# Side-chain replacements in a minibinder against an Algoriphagus DUF4268 protein

A tryptophan in a surface loop was the landmark of this site on the target, a DUF4268 domain-containing protein from Algoriphagus. Nearby lay an exposed strand, a cluster of basic side chains and a loop of acidic and hydrophobic residues.

Target sequence: MAEESNYLDLDLWLDQDIIPRQNRLKAKFWEILAEVGNSFEPEKLQDIHSRSRGVKLSKGNDLLGYPYQVLDIIRDFDLTNGLNIRILNWFGHGLFLFVQIGKNNPKAPFQELSENKWVFDQSSSPWDYPEILLNNAFTNSPTVSDFEKSTFYQWHKCIQISGEKTTIEDEIMDELKKLIFLLS

Starting minibinder, 68 residues: MDYDKLSYEELQAEIAKLIEEGLDPKIVDKPKFDTVIDLNGSSKSSKEAQQEDQKQYMASLIKVVLGQ

The binder's strand paired with target residues V55 to K59. The loop before it reached the tryptophan, W127, while the binder's second helix lay across target R53 and R75 to L79. All structures and binding outcomes described here were computational estimates, and none was measured.

## 1. E52→A

The replacement E52→A was predicted to diminish binding relative to the starting design. In the second helix, binder E52 had formed salt bridges with target R53 and R75, whereas alanine only grazed R53. The backbone hydrogen bond from binder A49 to target K56 also disappeared. Removing a negative charge beside basic residues probably accounted for the decline, and the start remained the running best.

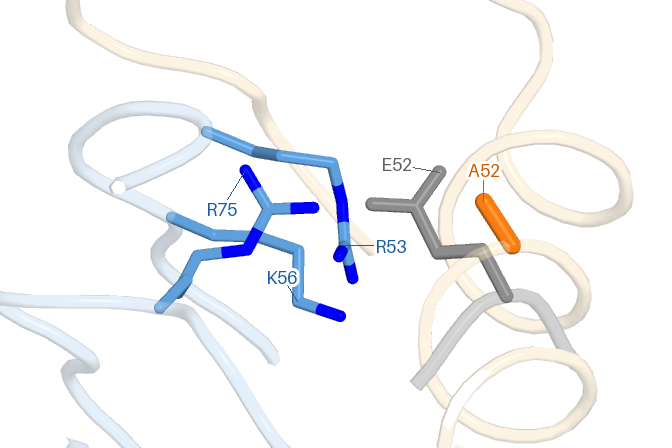
E52→A, with the old side chain in gray, the new one in orange, and target R53, K56 and R75 in blue. Throughout, dashed lines are the polar contacts of just the one model drawn; a bond that most other predictions lack is treated as absent in the text.

## 2. D38→F

With D38→F, predicted binding stayed about the same. The aspartate on the binder's strand had scarcely reached target V55, while phenylalanine rested against target K56 and R75. Elsewhere, binder K30 came near the like-charged target R86, and binder Q54 lost contact with target W127. These changes may have offset one another, and the replacement was not kept.

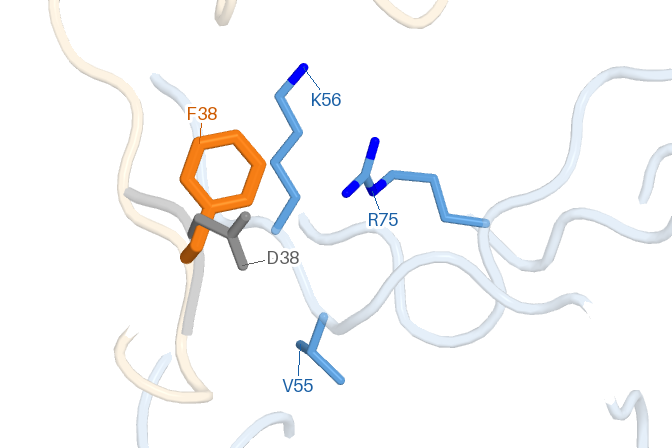
D38→F beside target V55, K56 and R75.

## 3. Q56→T

Q56→T made little difference to predicted binding. From the second helix, glutamine had hydrogen-bonded to target R53, D76 and the backbone of F77. The shorter threonine retained the R53 bond and sat against target F77 and D78, although binder S60 lost its hydrogen bond to D78. A smaller polar residue appeared adequate, but it was not carried forward.

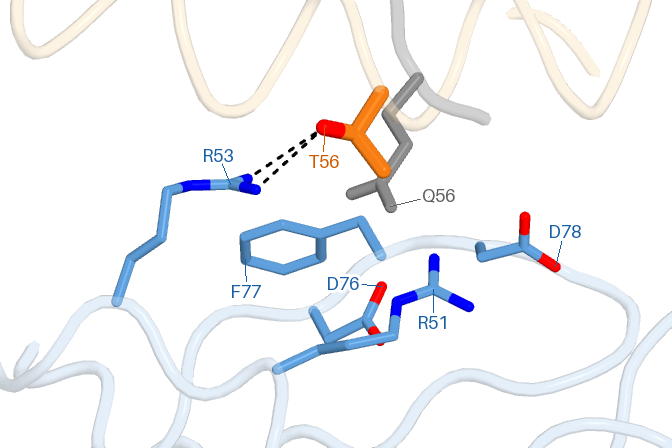
Q56→T with target R53, D76, F77 and D78.

## 4. K30→R/D53→E

The K30→R/D53→E variant was expected to be a far weaker binder than the start. Binder K30 had lain against target W127, while binder D53, in the second helix, had formed salt bridges with target R53, K56 and R75 and touched F77. The variant could not be placed reliably on the target and was dropped. Both replacements preserved charge, suggesting a problem of size or geometry, but their effects could not be separated.

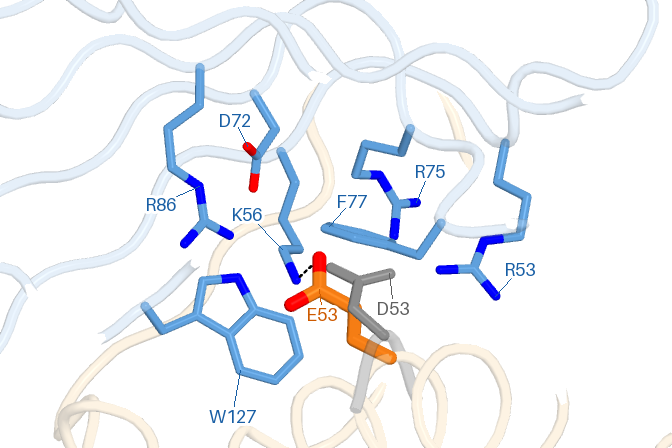
D53→E among target R53, K56, R75 and F77.

## 5. D53→L

For D53→L, the predicted effect was strongly negative, and the start was retained. Leucine resembles aspartate in shape but cannot form its salt bridges to target R53, K56 and R75. No dependable binding arrangement emerged, plausibly because this basic cluster had lost a charged partner.

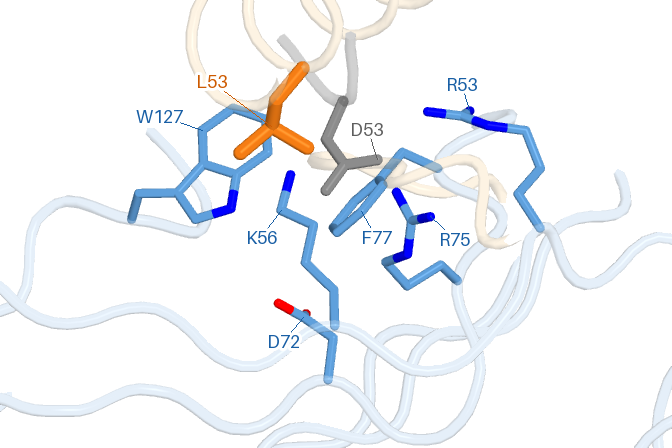
D53→L, laid onto the earlier design's pose, with target R53, K56, R75 and F77.

## 6. Y57→R

The Y57→R variant was predicted to bind more weakly and was set aside. Tyrosine in the binder's second helix had nestled against target L79, P126 and W127. Arginine contacted target F77 and W127 but brought a positive charge close to target R86, and binder E52 lost its salt bridge to target R75. Repulsion and poorer hydrophobic packing may have outweighed gains elsewhere, including a salt bridge from binder K26 to target D128.

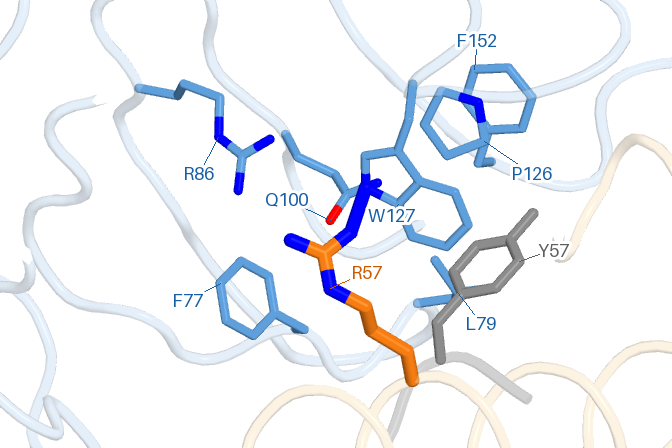
Y57→R with target F77, L79, R86, P126 and W127.

## 7. D38→N

D38→N left predicted binding essentially unchanged and was not adopted. Aspartate had only brushed target V55, and asparagine made similarly marginal contact with target V55, K56 and R75. The negative charge at this strand position seemed dispensable.

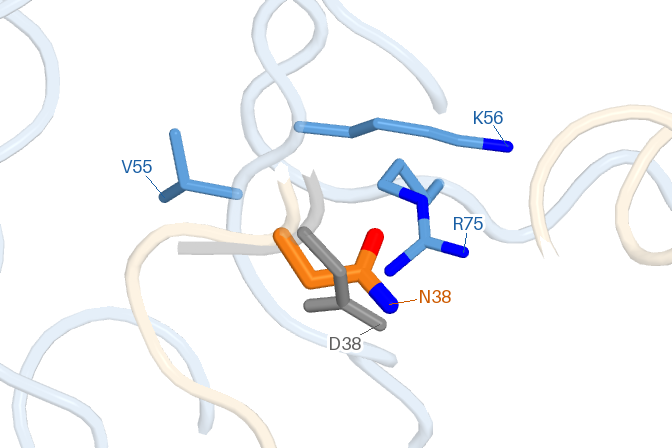
D38→N near target V55, K56 and R75.

## 8. E52→Q/D53→W

Together, E52→Q/D53→W were predicted to diminish binding greatly. The pair removed the neighboring helix carboxylates that had engaged target R53, K56 and R75, and introduced a bulky ring. The binder's placement became uncertain, so new contacts could not be assigned. Lost charge, crowding or both could have been responsible, and neither replacement was kept.

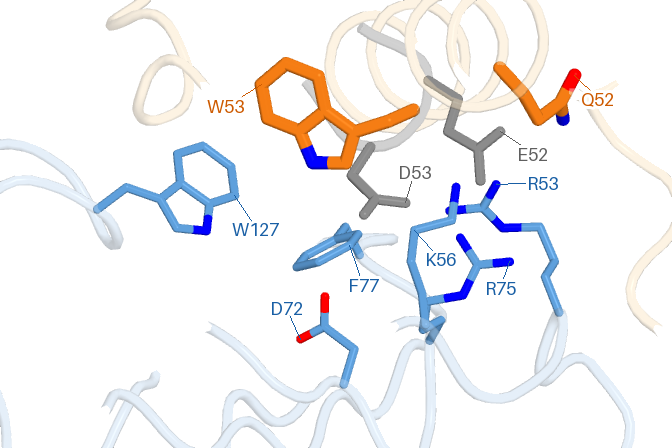
E52→Q/D53→W with target R53, K56, R75 and F77.

## 9. D53→Q

With D53→Q, the design was predicted to bind much more weakly than the start. Glutamine can make hydrogen bonds, but it lacks the charge that aspartate had offered target R53, K56 and R75. The modelled complex was unreliable, which suggested that polarity alone was insufficient. The variant was discarded.

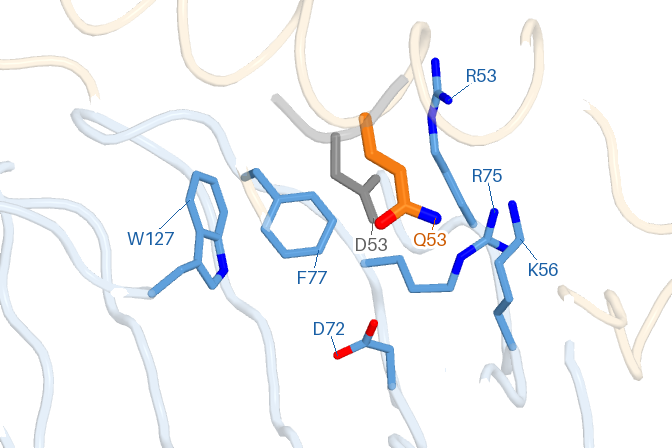
D53→Q beside target R53, K56, D72 and R75.

## 10. D53→P

The predicted effect of D53→P was large and negative. Proline removed the carboxylate facing the target's basic cluster and, lacking a backbone amide hydrogen, may also have disturbed the binder's helix. No trustworthy pose was available to distinguish these explanations, and binder D53 was retained.

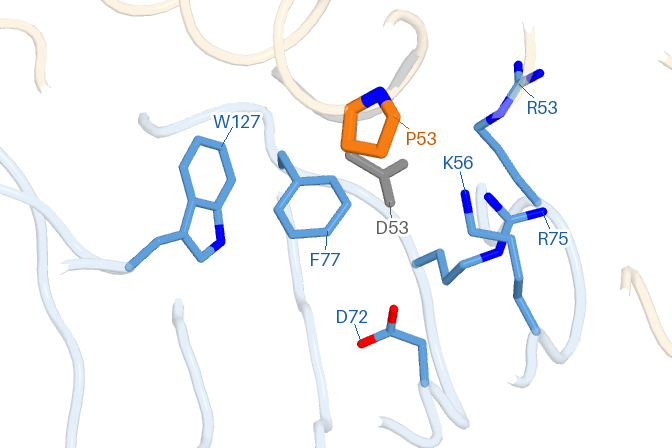
D53→P with target R53, K56, R75 and F77.

## 11. T35→W/D53→I

T35→W/D53→I was expected to give a much weaker binder and was not carried forward. On the binder's strand, T35 had touched target W30 and K59 and paired with the K59 backbone. The variant had no well-defined position on the target. Losing the salt bridges of binder D53 could have sufficed, given the earlier single replacements, so the effect of tryptophan at binder position 35 remained unknown.

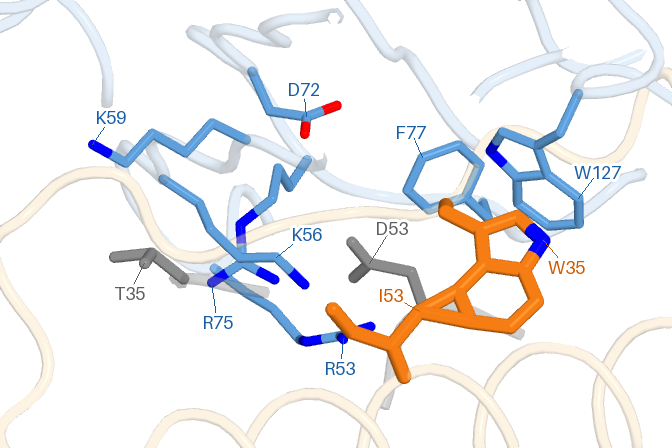
T35→W/D53→I, laid onto the earlier design's pose, with target R53, K56, K59 and R75.

## 12. D53→Y

D53→Y was predicted to diminish binding sharply. An aromatic ring can interact favorably with arginine and lysine, but tyrosine apparently could not stand in for the salt bridges to target R53, K56 and R75. Its own contacts were too uncertain to describe, and the start remained the running best.

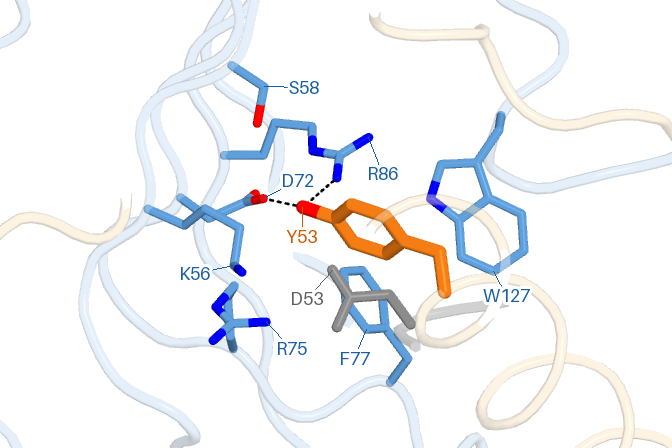
D53→Y with target K56, R75, F77, R86 and W127.

## 13. T35→E/A49→L

The T35→E/A49→L variant was predicted to bind more tightly and became the running best. Binder E35 kept the backbone pairing with target K59 and added a salt bridge to its side chain, while giving up threonine's contact with target W30. In the second helix, binder L49 made the same backbone hydrogen bond to target K56 as alanine had. The new charge pair offered a plausible explanation, but leucine might also have contributed, and neither replacement was tried alone.

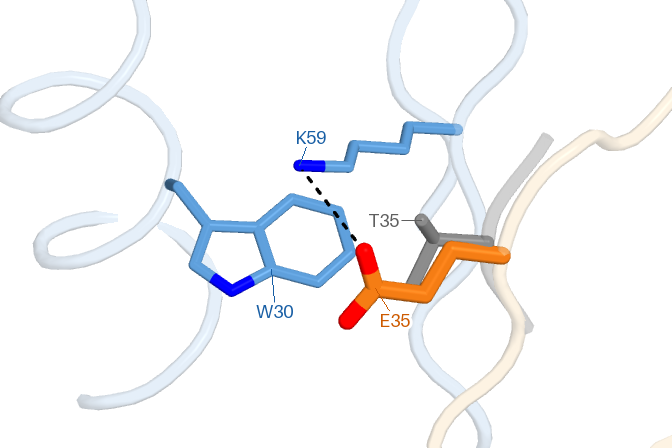
T35→E beside target W30 and K59.

## 14. I27→L

Added to the running best, I27→L was predicted to boost binding greatly and was carried forward. Isoleucine in the binder's loop had only skimmed target S125. Leucine settled against target S125 and T151 and made a backbone hydrogen bond to W127. Nearby, binder D24 gained a hydrogen bond to target S124, and binder K26 gained a backbone hydrogen bond to target S125 and a salt bridge with D128, although contacts with target G60 and P126 were lost. Moving the side chain's branch away from the backbone may have let the whole loop seat more closely.

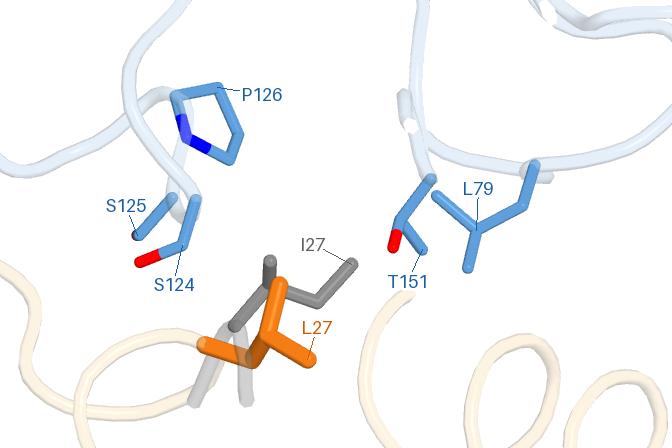
I27→L with target S124, S125, P126 and T151.

## 15. Y57→M

The Y57→M variant was expected to be a weaker binder than the running best. In that design, binder Y57 touched target F77, L79 and W127 and hydrogen-bonded to W127. Methionine still met F77 and W127 but lost the L79 contact and the hydrogen bond. As with arginine, a flexible chain seemed a poor substitute for the broad ring, so tyrosine stayed.

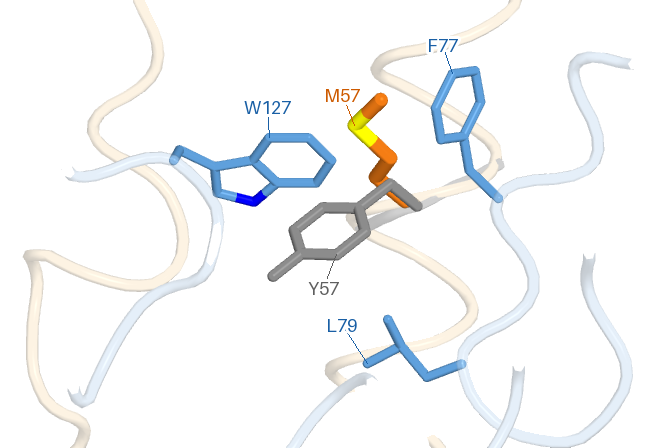
Y57→M among target F77, L79 and W127.

## 16. L27→A

For L27→A, the predicted effect was negative, and leucine was kept. It had fitted against target S125 and T151, whereas alanine made only glancing contact with target S124, S125 and W127. Binder Y57 also lost its contact with target F77 and its hydrogen bond to W127. Taken with the isoleucine result, this suggested that both bulk and shape mattered at binder position 27.

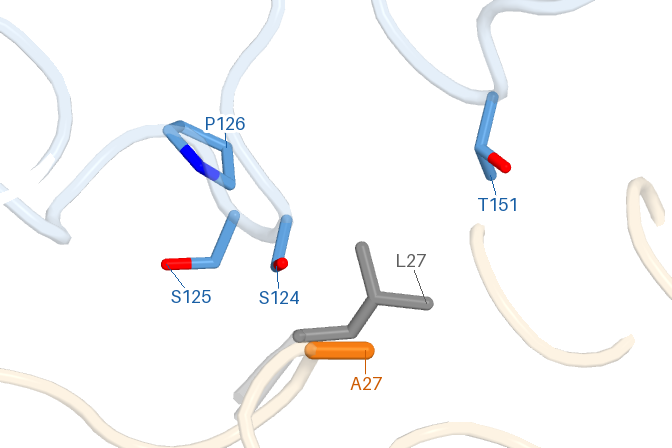
L27→A near target S124, S125, P126 and T151.

## 17. K30→F

K30→F was expected to produce a stronger binder, and the variant became the running best. Both lysine and phenylalanine leaned on target W127, but an aromatic ring probably suited the tryptophan better. The surrounding contacts shifted too: binder P31 reached target W127, and binder Y57 regained target P126. Binder L27 exchanged target S125 and T151 for F152, while binder D24 lost its hydrogen bond to target S124.

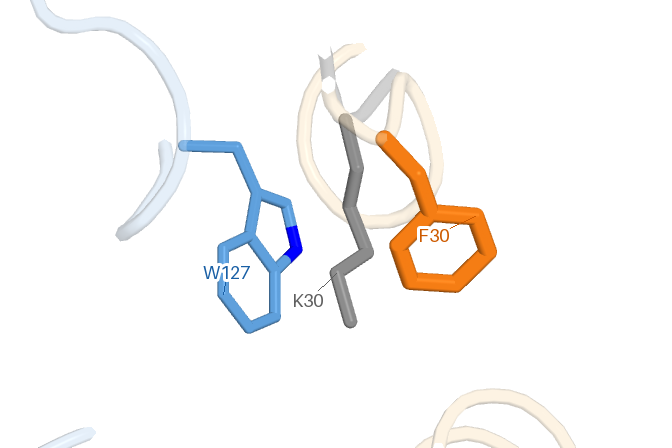
K30→F beside target W127.

## 18. Q50→L

Q50→L had no appreciable effect on predicted binding and was not kept. At this position in the second helix, glutamine and leucine alike hardly reached target K56, so there was probably little to gain or lose.

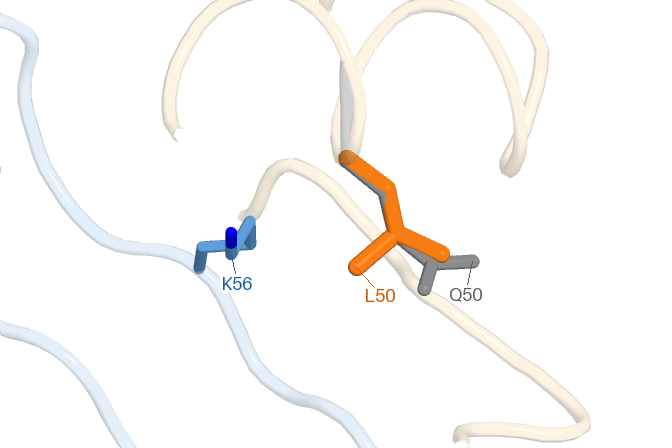
Q50→L near target K56.

## The overall best design

The best design carried I27→L/K30→F/T35→E/A49→L. It was predicted to bind far more tightly than the start, and its interface was modelled with confidence.

Final sequence: MDYDKLSYEELQAEIAKLIEEGLDPKLVDFPKFDEVIDLNGSSKSSKELQQEDQKQYMASLIKVVLGQ

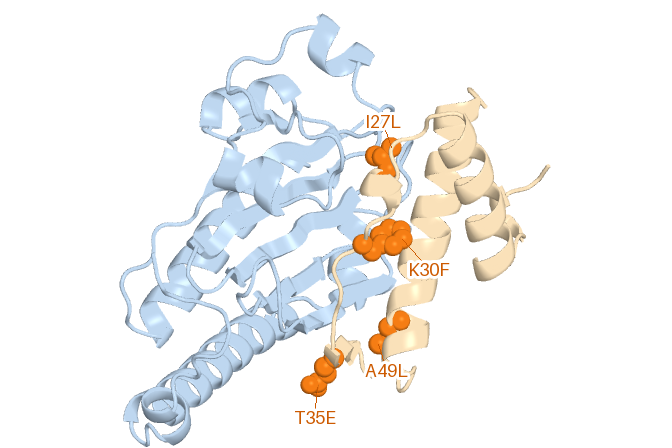
The whole final complex, with the target in pale blue, the binder in pale orange and the side chains that differ from the start as orange spheres.

## What this target wanted from a binder

The predictions favored acidic side chains facing the target's basic cluster: aspartate at binder position 53 against target R53, K56 and R75, supported by glutamate at binder position 52. Backbone pairing through binder residues 34, 35, 37 and 39 held the strand in place. Glutamate at binder position 35, opposite target K59, was favored together with leucine at 49, though their separate contributions were unresolved.

Around target W127, the predictions favored well-shaped hydrophobic and aromatic residues: leucine at binder position 27, phenylalanine at 30 and tyrosine at 57. Binder positions 38, 50 and 56 tolerated the replacements tried without benefiting from them.

The choices to avoid in the binder were alanine at 52, alanine or isoleucine at 27, arginine or methionine at 57 and, above all, an uncharged residue at 53. Even glutamate there, tried only alongside K30→R, came with a large predicted loss.